Our starting design is a helical minibinder of 73 residues. It lays its third helix across the target, with its second helix helping along one side. That target is the Activator of Hsp90 ATPase homologue 1/2-like C-terminal domain-containing protein from Pseudomonadota.

Here is the target: MSHELKIERIIDAPAAIVWQAWTEHYAEWFVPRPWTVELLENDLRTGGRSAMVMRGPNGEEMPSEGVYLEVVPQQRIVSTDAFQAGWVPAGPFMVRIDEFTDEGGKTRYTAVARHWTPEARDQHAAMGFEAGWNAATDQLEEVVARMVTTTNSASSPQPCAGVQCSANAQA

And here is the starting binder: DDEDKKARKELKKQFEKQLDRFVEREGLDEDSESVKAMRQAIKDIVKNAESPEEIKNQFKKRFSYFSIFVYLQ

Folding the sequences together gives this model.
């Protein structure tokens, strides 16, 4: 589609584990370091609120809010900034589609940014979609690797105290 | 109407100045694709957002993504 940007990654863990990392450690991975995120709400259900404050290394404070459109456990998450919770319209940038496909004990993970116009898609690309979404996905893989190592070693799980957060519906 | 148009014009000037300061502070190339895209995004947001409040919210969102990208460089 001329209005889409996409990343695809084969992650060396079952979809259940990647899903768990995605959903339970969201603030830790979703925004590339050195940015951090205060997660205000992450209500993973249709109509649920996704809200955060992204904080930059120079004191930047960037609130972000949107809504989940579809949550299919271990398979798909669809979100957008076109609405706030309660179906309040907002100025949209994109619809985000995350998919998790189990492939022989590994996961084909895709993240799609679907924009309203080709101009918005091109602006997102020029502002660093590829670098930014791949950096966040690297961080997701780090969480996944930690979870797999912790499960195998019977060590205590790492605390979910890292604060990295996304924009709702966009990176 | 006239108050809305004035507010949008003032916000555009404010955000363009904020971008200019950031570009200078970070030593960015003003002719780069990413800086040009951010300038165009300001124009589009100011023109198309439903209200001055939404302009502020959308600019902050877009600028944070732009800022995140700069630190990845």

On the third helix, the binder's Ser64, Ser67, Ile68 and Tyr71 gather around the target's Trp35, while Phe66 and Phe69 meet the target's Met127. The second helix rests against the target's Gln123 and Met127. All the structures and binding effects you will meet are model predictions, not experimental findings. Each step changes the binder and is compared with the incumbent, the best design so far.

We begin with asparagine in place of Met38, on the second helix. Against the incumbent, it is at a large disadvantage in predicted binding. Methionine lies against the target's Met127, a good match of two flexible, oily side chains. With the shorter, polar asparagine, no reliable complex emerges, which suggests that this spot needs a nonpolar partner.

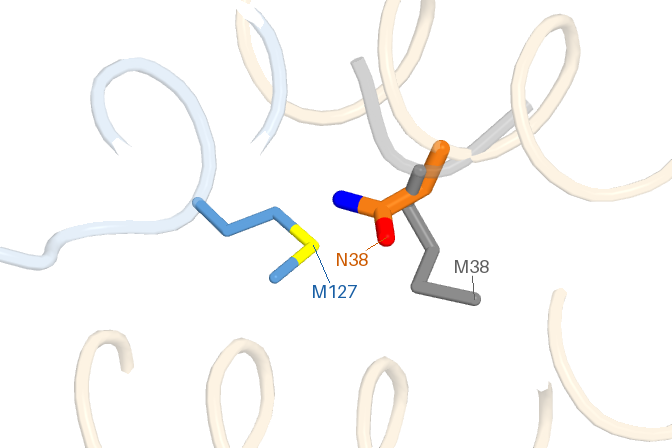
Asparagine in place of Met38 beside the target's Met127, with the old side chain gray, the new one orange and target residues blue. Only one of the repeated predictions is pictured each time, with dashes for its possible hydrogen bonds; the text goes by what most predictions agree on, which may be fewer bonds.

Next come lysine in place of Met38 and phenylalanine in place of Lys61. The outcome is a large predicted loss of binding. One change puts a charge beside the target's Met127, and the other removes the third helix's salt bridge to the target's Asp81. Either could hurt, and with no dependable pose we cannot divide the blame.

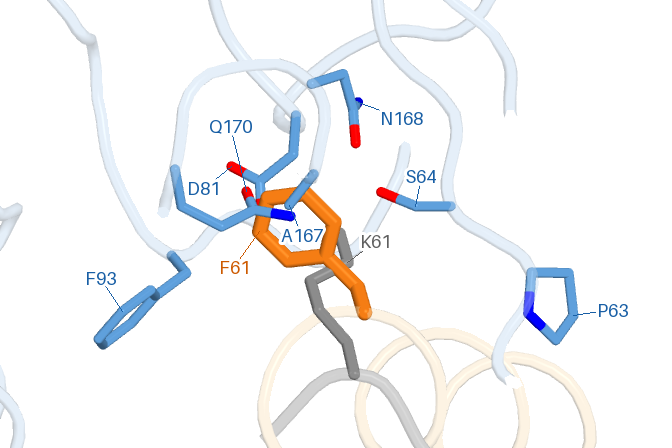
Phenylalanine in place of Lys61, laid onto the earlier pose, near the target's Pro63, Asp81 and Phe93.

Now take arginine in place of Glu26 with valine in place of Ile68. Predicted affinity falls steeply. Glu26, on the first helix, only grazes the target's Asn58, whereas Ile68 nestles against the target's Val31, Pro32 and Trp35. The variant finds no convincing placement. Valine may underfill that hydrophobic patch, though the charge reversal could also matter.

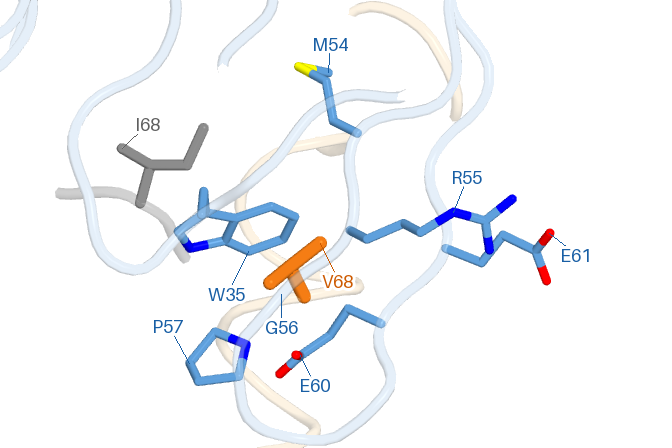
Valine in place of Ile68, laid onto the earlier pose, near the target's Trp35, Met54 and Pro57.

With isoleucine in place of Ala41 and phenylalanine in place of Ile68, the predicted contest with the incumbent is a tie. Isoleucine presses on the target's Gln123, which alanine hardly reaches. Phenylalanine keeps the target's Val31 and Trp35 but gives up Pro32. The binder shifts, bringing its Ala37 and Tyr65 onto the target's Met127 and its Phe69 off Ala131. The extra bulk seems to rearrange the interface without improving it, and the incumbent stays.

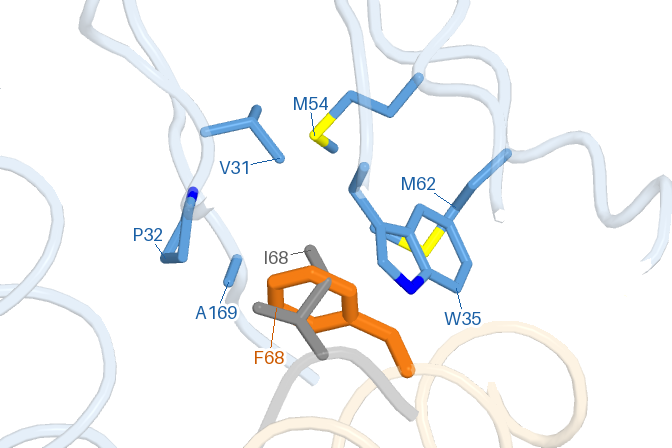
Phenylalanine in place of Ile68, with the target's Val31, Pro32 and Trp35.

The next step brings glutamine in place of Glu33 and proline in place of Ser67. The result is a large loss of modelled binding. Glu33 merely brushes the target's Ala126, while Ser67 sits against the target's Trp35. No trustworthy pose remains. Proline lacks the backbone hydrogen that a helix needs, so it is the likelier culprit, although it is not tested alone.

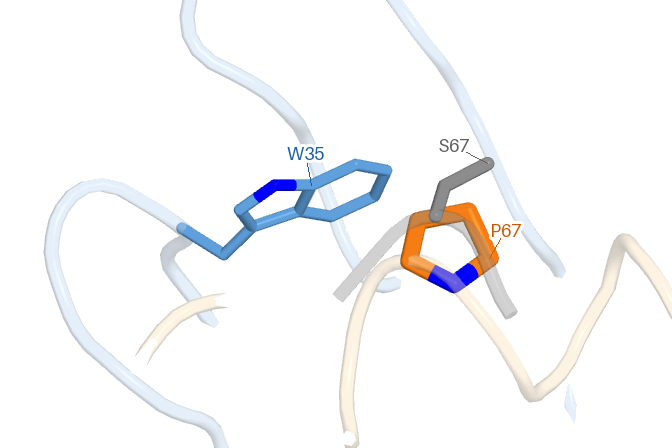
Proline in place of Ser67, beside the target's Trp35.

Consider tyrosine in place of Ser64. Predicted affinity stays about level. Serine touches both Trp35 and Met62 on the target, and the much larger tyrosine keeps only Met62. Meanwhile the binder's Phe69 trades the target's Ala131 for Gly132. There appears to be room for a ring here but little reward, so we keep serine.

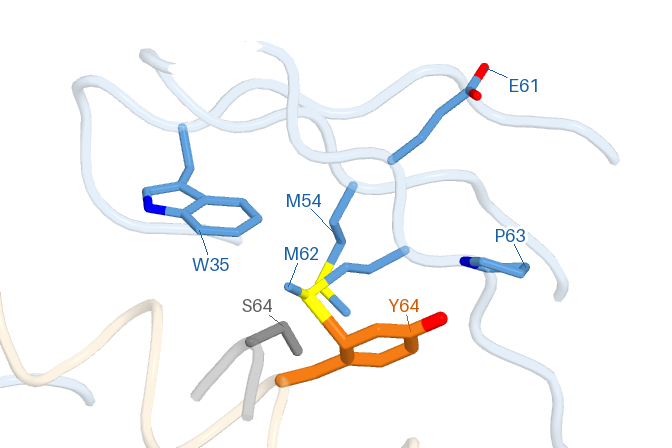
Tyrosine in place of Ser64, with the target's Trp35, Met54 and Met62.

On the second helix we try histidine in place of Ala41 and glutamine in place of Asp44. In predicted binding, the advantage goes to the incumbent. Both positions face the target's Gln123, to which Asp44 makes a hydrogen bond. The variant's placement is uncertain. Glutamine may be too long to preserve that bond, or histidine may fit awkwardly beside it.

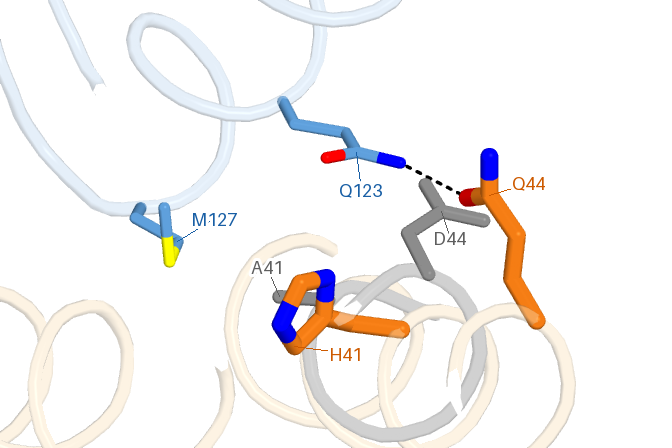
Histidine in place of Ala41 and glutamine in place of Asp44, with the target's Gln123 and Met127.

At the end of the third helix comes glutamine in place of Leu72. The outcome is a large predicted gain in binding. Leucine rests on the target's Pro32, Ala131 and Ala135. Glutamine keeps all of them, adds Gly132, and forms a hydrogen bond to the backbone of the target's Arg33. The likely lesson is that a nonpolar-looking patch can have a backbone group within reach, and glutamine offers both a carbon stem for packing and an amide for bonding. Elsewhere, the binder's Glu26 gains a hydrogen bond to the target's Asn58. This variant becomes the incumbent.

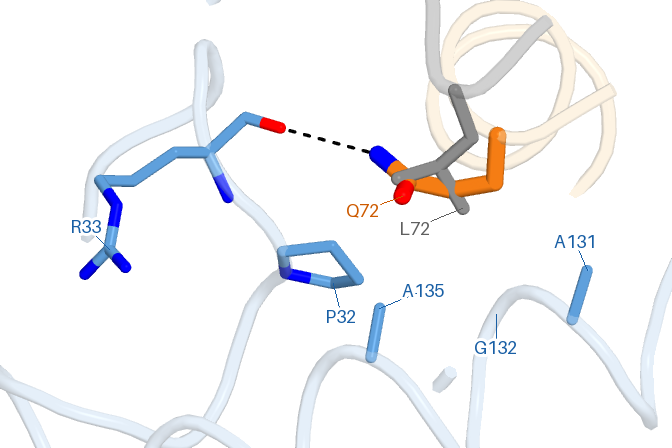
Glutamine in place of Leu72, with the target's Pro32, Arg33, Ala131, Gly132 and Ala135.

Earlier in that helix we put serine in place of both Asn57 and Gln58. Predicted affinity rises. Asn57 has no consistent partner, but Ser57 bonds to the backbone of the target's Gly91. Position 58 only skims the target's Gly91 and Pro92, before and after. Small side chains may suit a close approach to this loop, though the credit belongs to the pair. Notice that the gain comes even as the binder's Lys61 loses its salt bridge to the target's Asp81. Both serines carry forward.

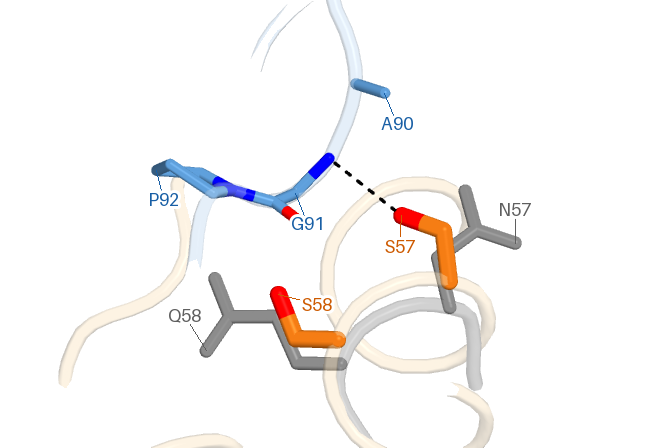
Serines in place of Asn57 and Gln58, by the target's Ala90, Gly91 and Pro92.

Now we have arginine in place of Lys60 and proline in place of Ser64. The incumbent holds a large advantage in predicted binding. Lys60 leans on the target's Pro63 and Ser64 on the target's Met62, but the variant cannot be placed with confidence. Arginine preserves the charge, and position 64 has already accepted tyrosine, so suspicion falls on proline disrupting the helix.

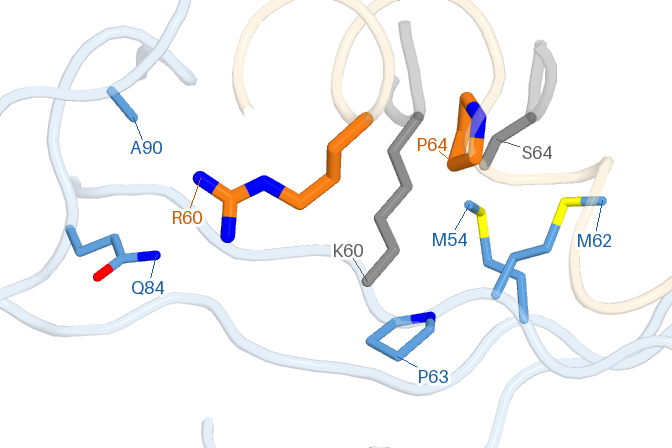
Arginine in place of Lys60 and proline in place of Ser64, laid onto the earlier pose, near the target's Met54, Met62 and Pro63.

Then comes arginine in place of Glu54, on the third helix. Its outcome is a predicted loss of binding. Glutamate lies against the target's Gly91, and arginine moves over to the target's Ala90. Neither makes a salt bridge to the target, so the contacts explain little. Perhaps the longer, positive side chain fits this loop less well.

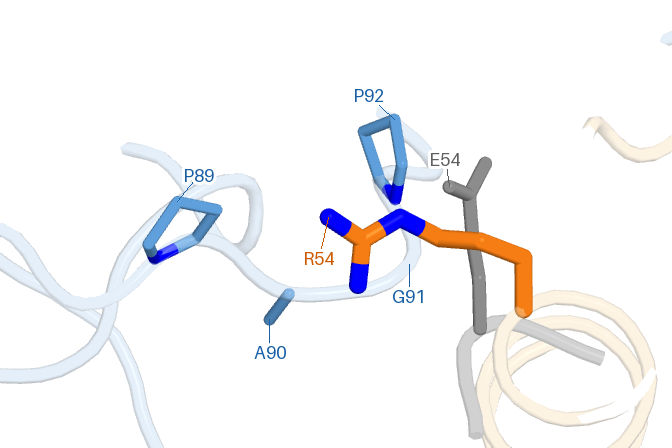
Arginine in place of Glu54, along the target's Pro89, Ala90, Gly91 and Pro92.

What about glycine in place of Glu33? Predicted affinity drops sharply. Both residues make only glancing contact with the target's Ala126, so the interface offers no explanation. Glycine makes a backbone more flexible, and it may unsettle the second helix.

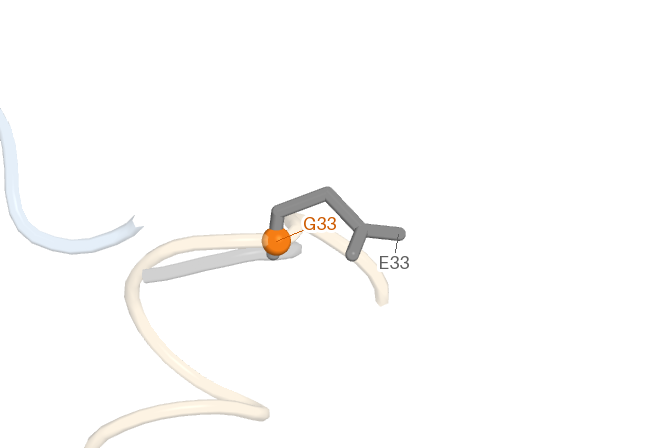
Glycine in place of Glu33, with no target residue close enough to be drawn.

Back on the third helix, we try tyrosine in place of Phe69. Here predicted binding favors the variant over the incumbent. Phenylalanine sits among the target's His124, Met127, Gly128, Phe129, Gly132 and Trp133. Tyrosine retains all that packing, and adds hydrogen bonds to His124 and Trp133. Both have ring nitrogens that can partner a hydroxyl, which probably explains why the pocket prefers tyrosine. We carry it forward.

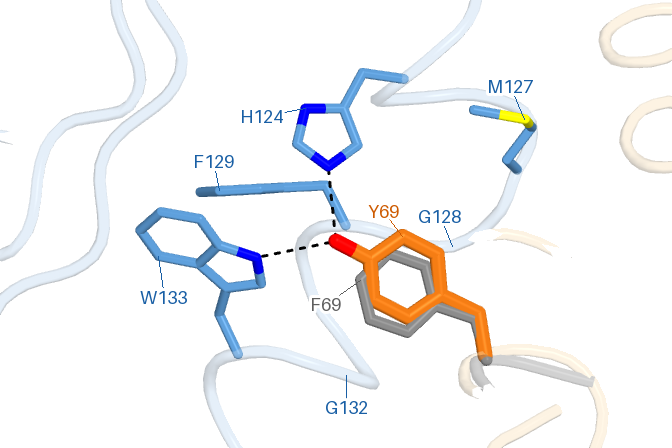
Tyrosine in place of Phe69, among the target's His124, Met127, Gly128, Phe129, Gly132 and Trp133.

The next pair is tyrosine in place of Phe22 and leucine in place of Ser64. The outcome is no real change in predicted binding. On the first helix, Tyr22 just reaches the target's Glu60, where phenylalanine has no regular contact. Leucine extends beyond the target's Met62 to Trp35 and Met54. But the binder's Phe63 loses Met62 and its Ile68 loses Met54, so leucine may simply be taking over its neighbors' work. The incumbent stands.

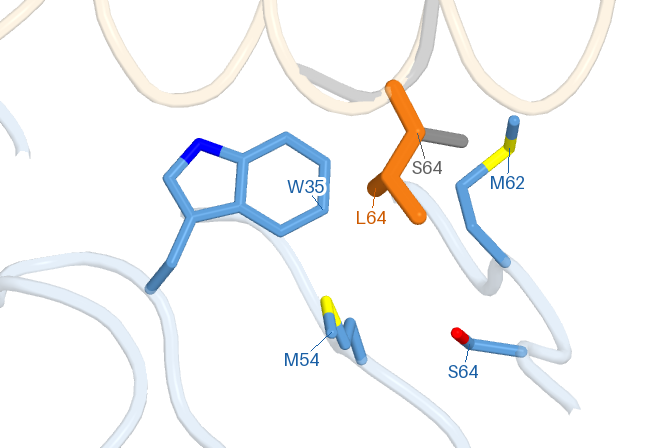
Leucine in place of Ser64, with the target's Trp35, Met54 and Met62.

Leucine in place of Ser64 returns, now with aspartate in place of Gln40. Predicted affinity is essentially flat. Aspartate, on the second helix, settles more closely against the target's Gln123 than glutamine does. Leucine again reaches the target's Trp35, Met54 and Met62, and again the binder's Ile68 loses Met54. Packing seems to be redistributed, and neither change is kept.

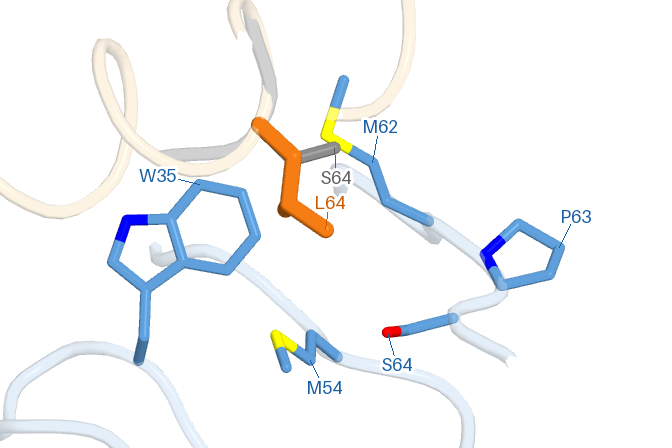
Leucine in place of Ser64, with the target's Trp35, Met54, Met62 and Pro63.

We turn to lysine in place of Glu33. Against the incumbent, predicted binding is a draw. Lysine, like glutamate, scarcely meets the target's Ala126. Since reversing the charge is tolerated and glycine is not, this position probably matters more for holding the helix than for recognizing the target. Glutamate stays.

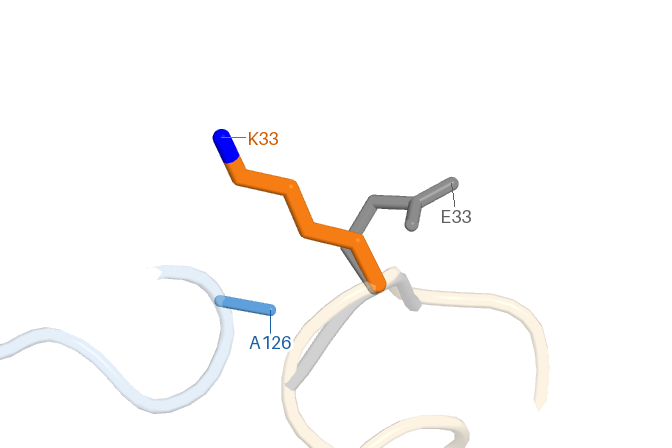
Lysine in place of Glu33, near the target's Ala126.

One turn along, we put glycine in place of Ala37. The result is weaker predicted binding. Alanine's methyl group fits against the target's Gln123 and Ala126, whereas glycine makes only faint contact with those residues and Met127. The binder's Ala41 moves onto Gln123, evidently without compensating. Lost packing and a looser helix could both contribute.

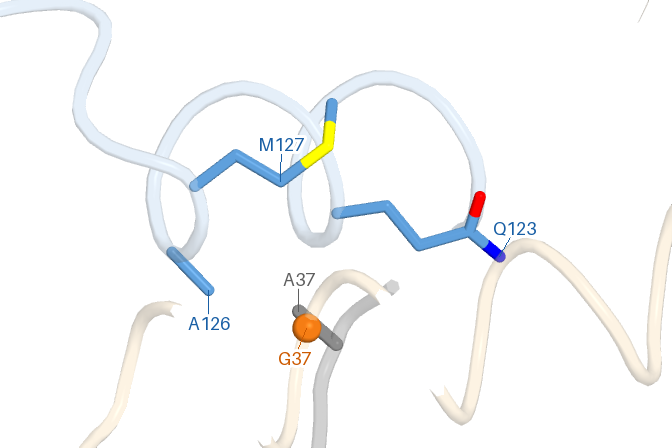
Glycine in place of Ala37, with the target's Gln123, Ala126 and Met127.

Now take alanine in place of Arg62, on the third helix. Predicted affinity goes down by a wide margin. Arginine lies against the target's Phe93 and forms a hydrogen bond to the target's Gln123, linking a loop to a helix. Alanine does neither and only grazes the target's Met127. The binder's Glu54 and Ser57 also lose the target's Gly91, and the return of the salt bridge from its Lys61 to the target's Asp81 does not rescue it. Arginine appears to brace this whole region.

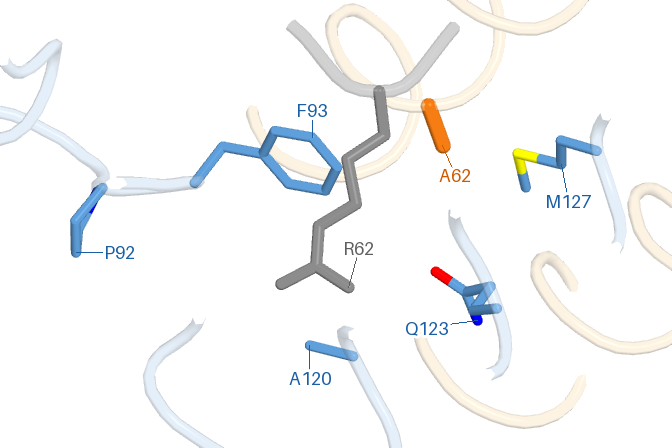
Alanine in place of Arg62, with the target's Phe93, Gln123 and Met127.

The best design overall therefore carries serines in place of Asn57 and Gln58, tyrosine in place of Phe69 and glutamine in place of Leu72. Its modelled interface is a confident one, and it is predicted to bind far better than the start.

Here is its sequence: DDEDKKARKELKKQFEKQLDRFVEREGLDEDSESVKAMRQAIKDIVKNAESPEEIKSSFKKRFSYFSIYVYQQ

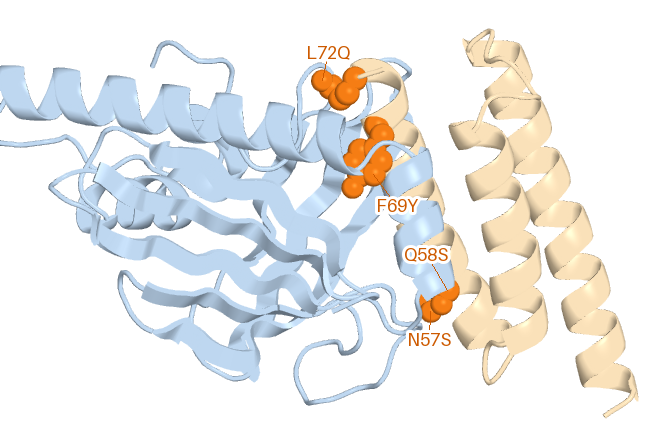
The whole final complex, with the target pale blue, the binder pale orange and the side chains that differ from the start as orange spheres.

So what does this target want? The predictions favor a hydrophobic core, with binder Met38 and Phe66 on the target's Met127, and binder Ile68 and Tyr71 around the target's Trp35. Around that, they favor side chains that both pack and form hydrogen bonds: tyrosine at 69 for the target's His124 and Trp133, glutamine at 72 for the backbone of Arg33, and arginine at 62 for Phe93 and Gln123. They also prefer small residues at close approaches, namely the serine pair at 57 and 58 by the target's Gly91, and alanine at 37.

Extra bulk at binder position 64 brings no predicted benefit. The predictions argue against polar residues at 38, arginine at 54, glycine at 33 or 37 and trimming Arg62. Less certainly, since these changes come only in pairs, they also argue against valine at 68, replacing Asp44 and proline in the third helix.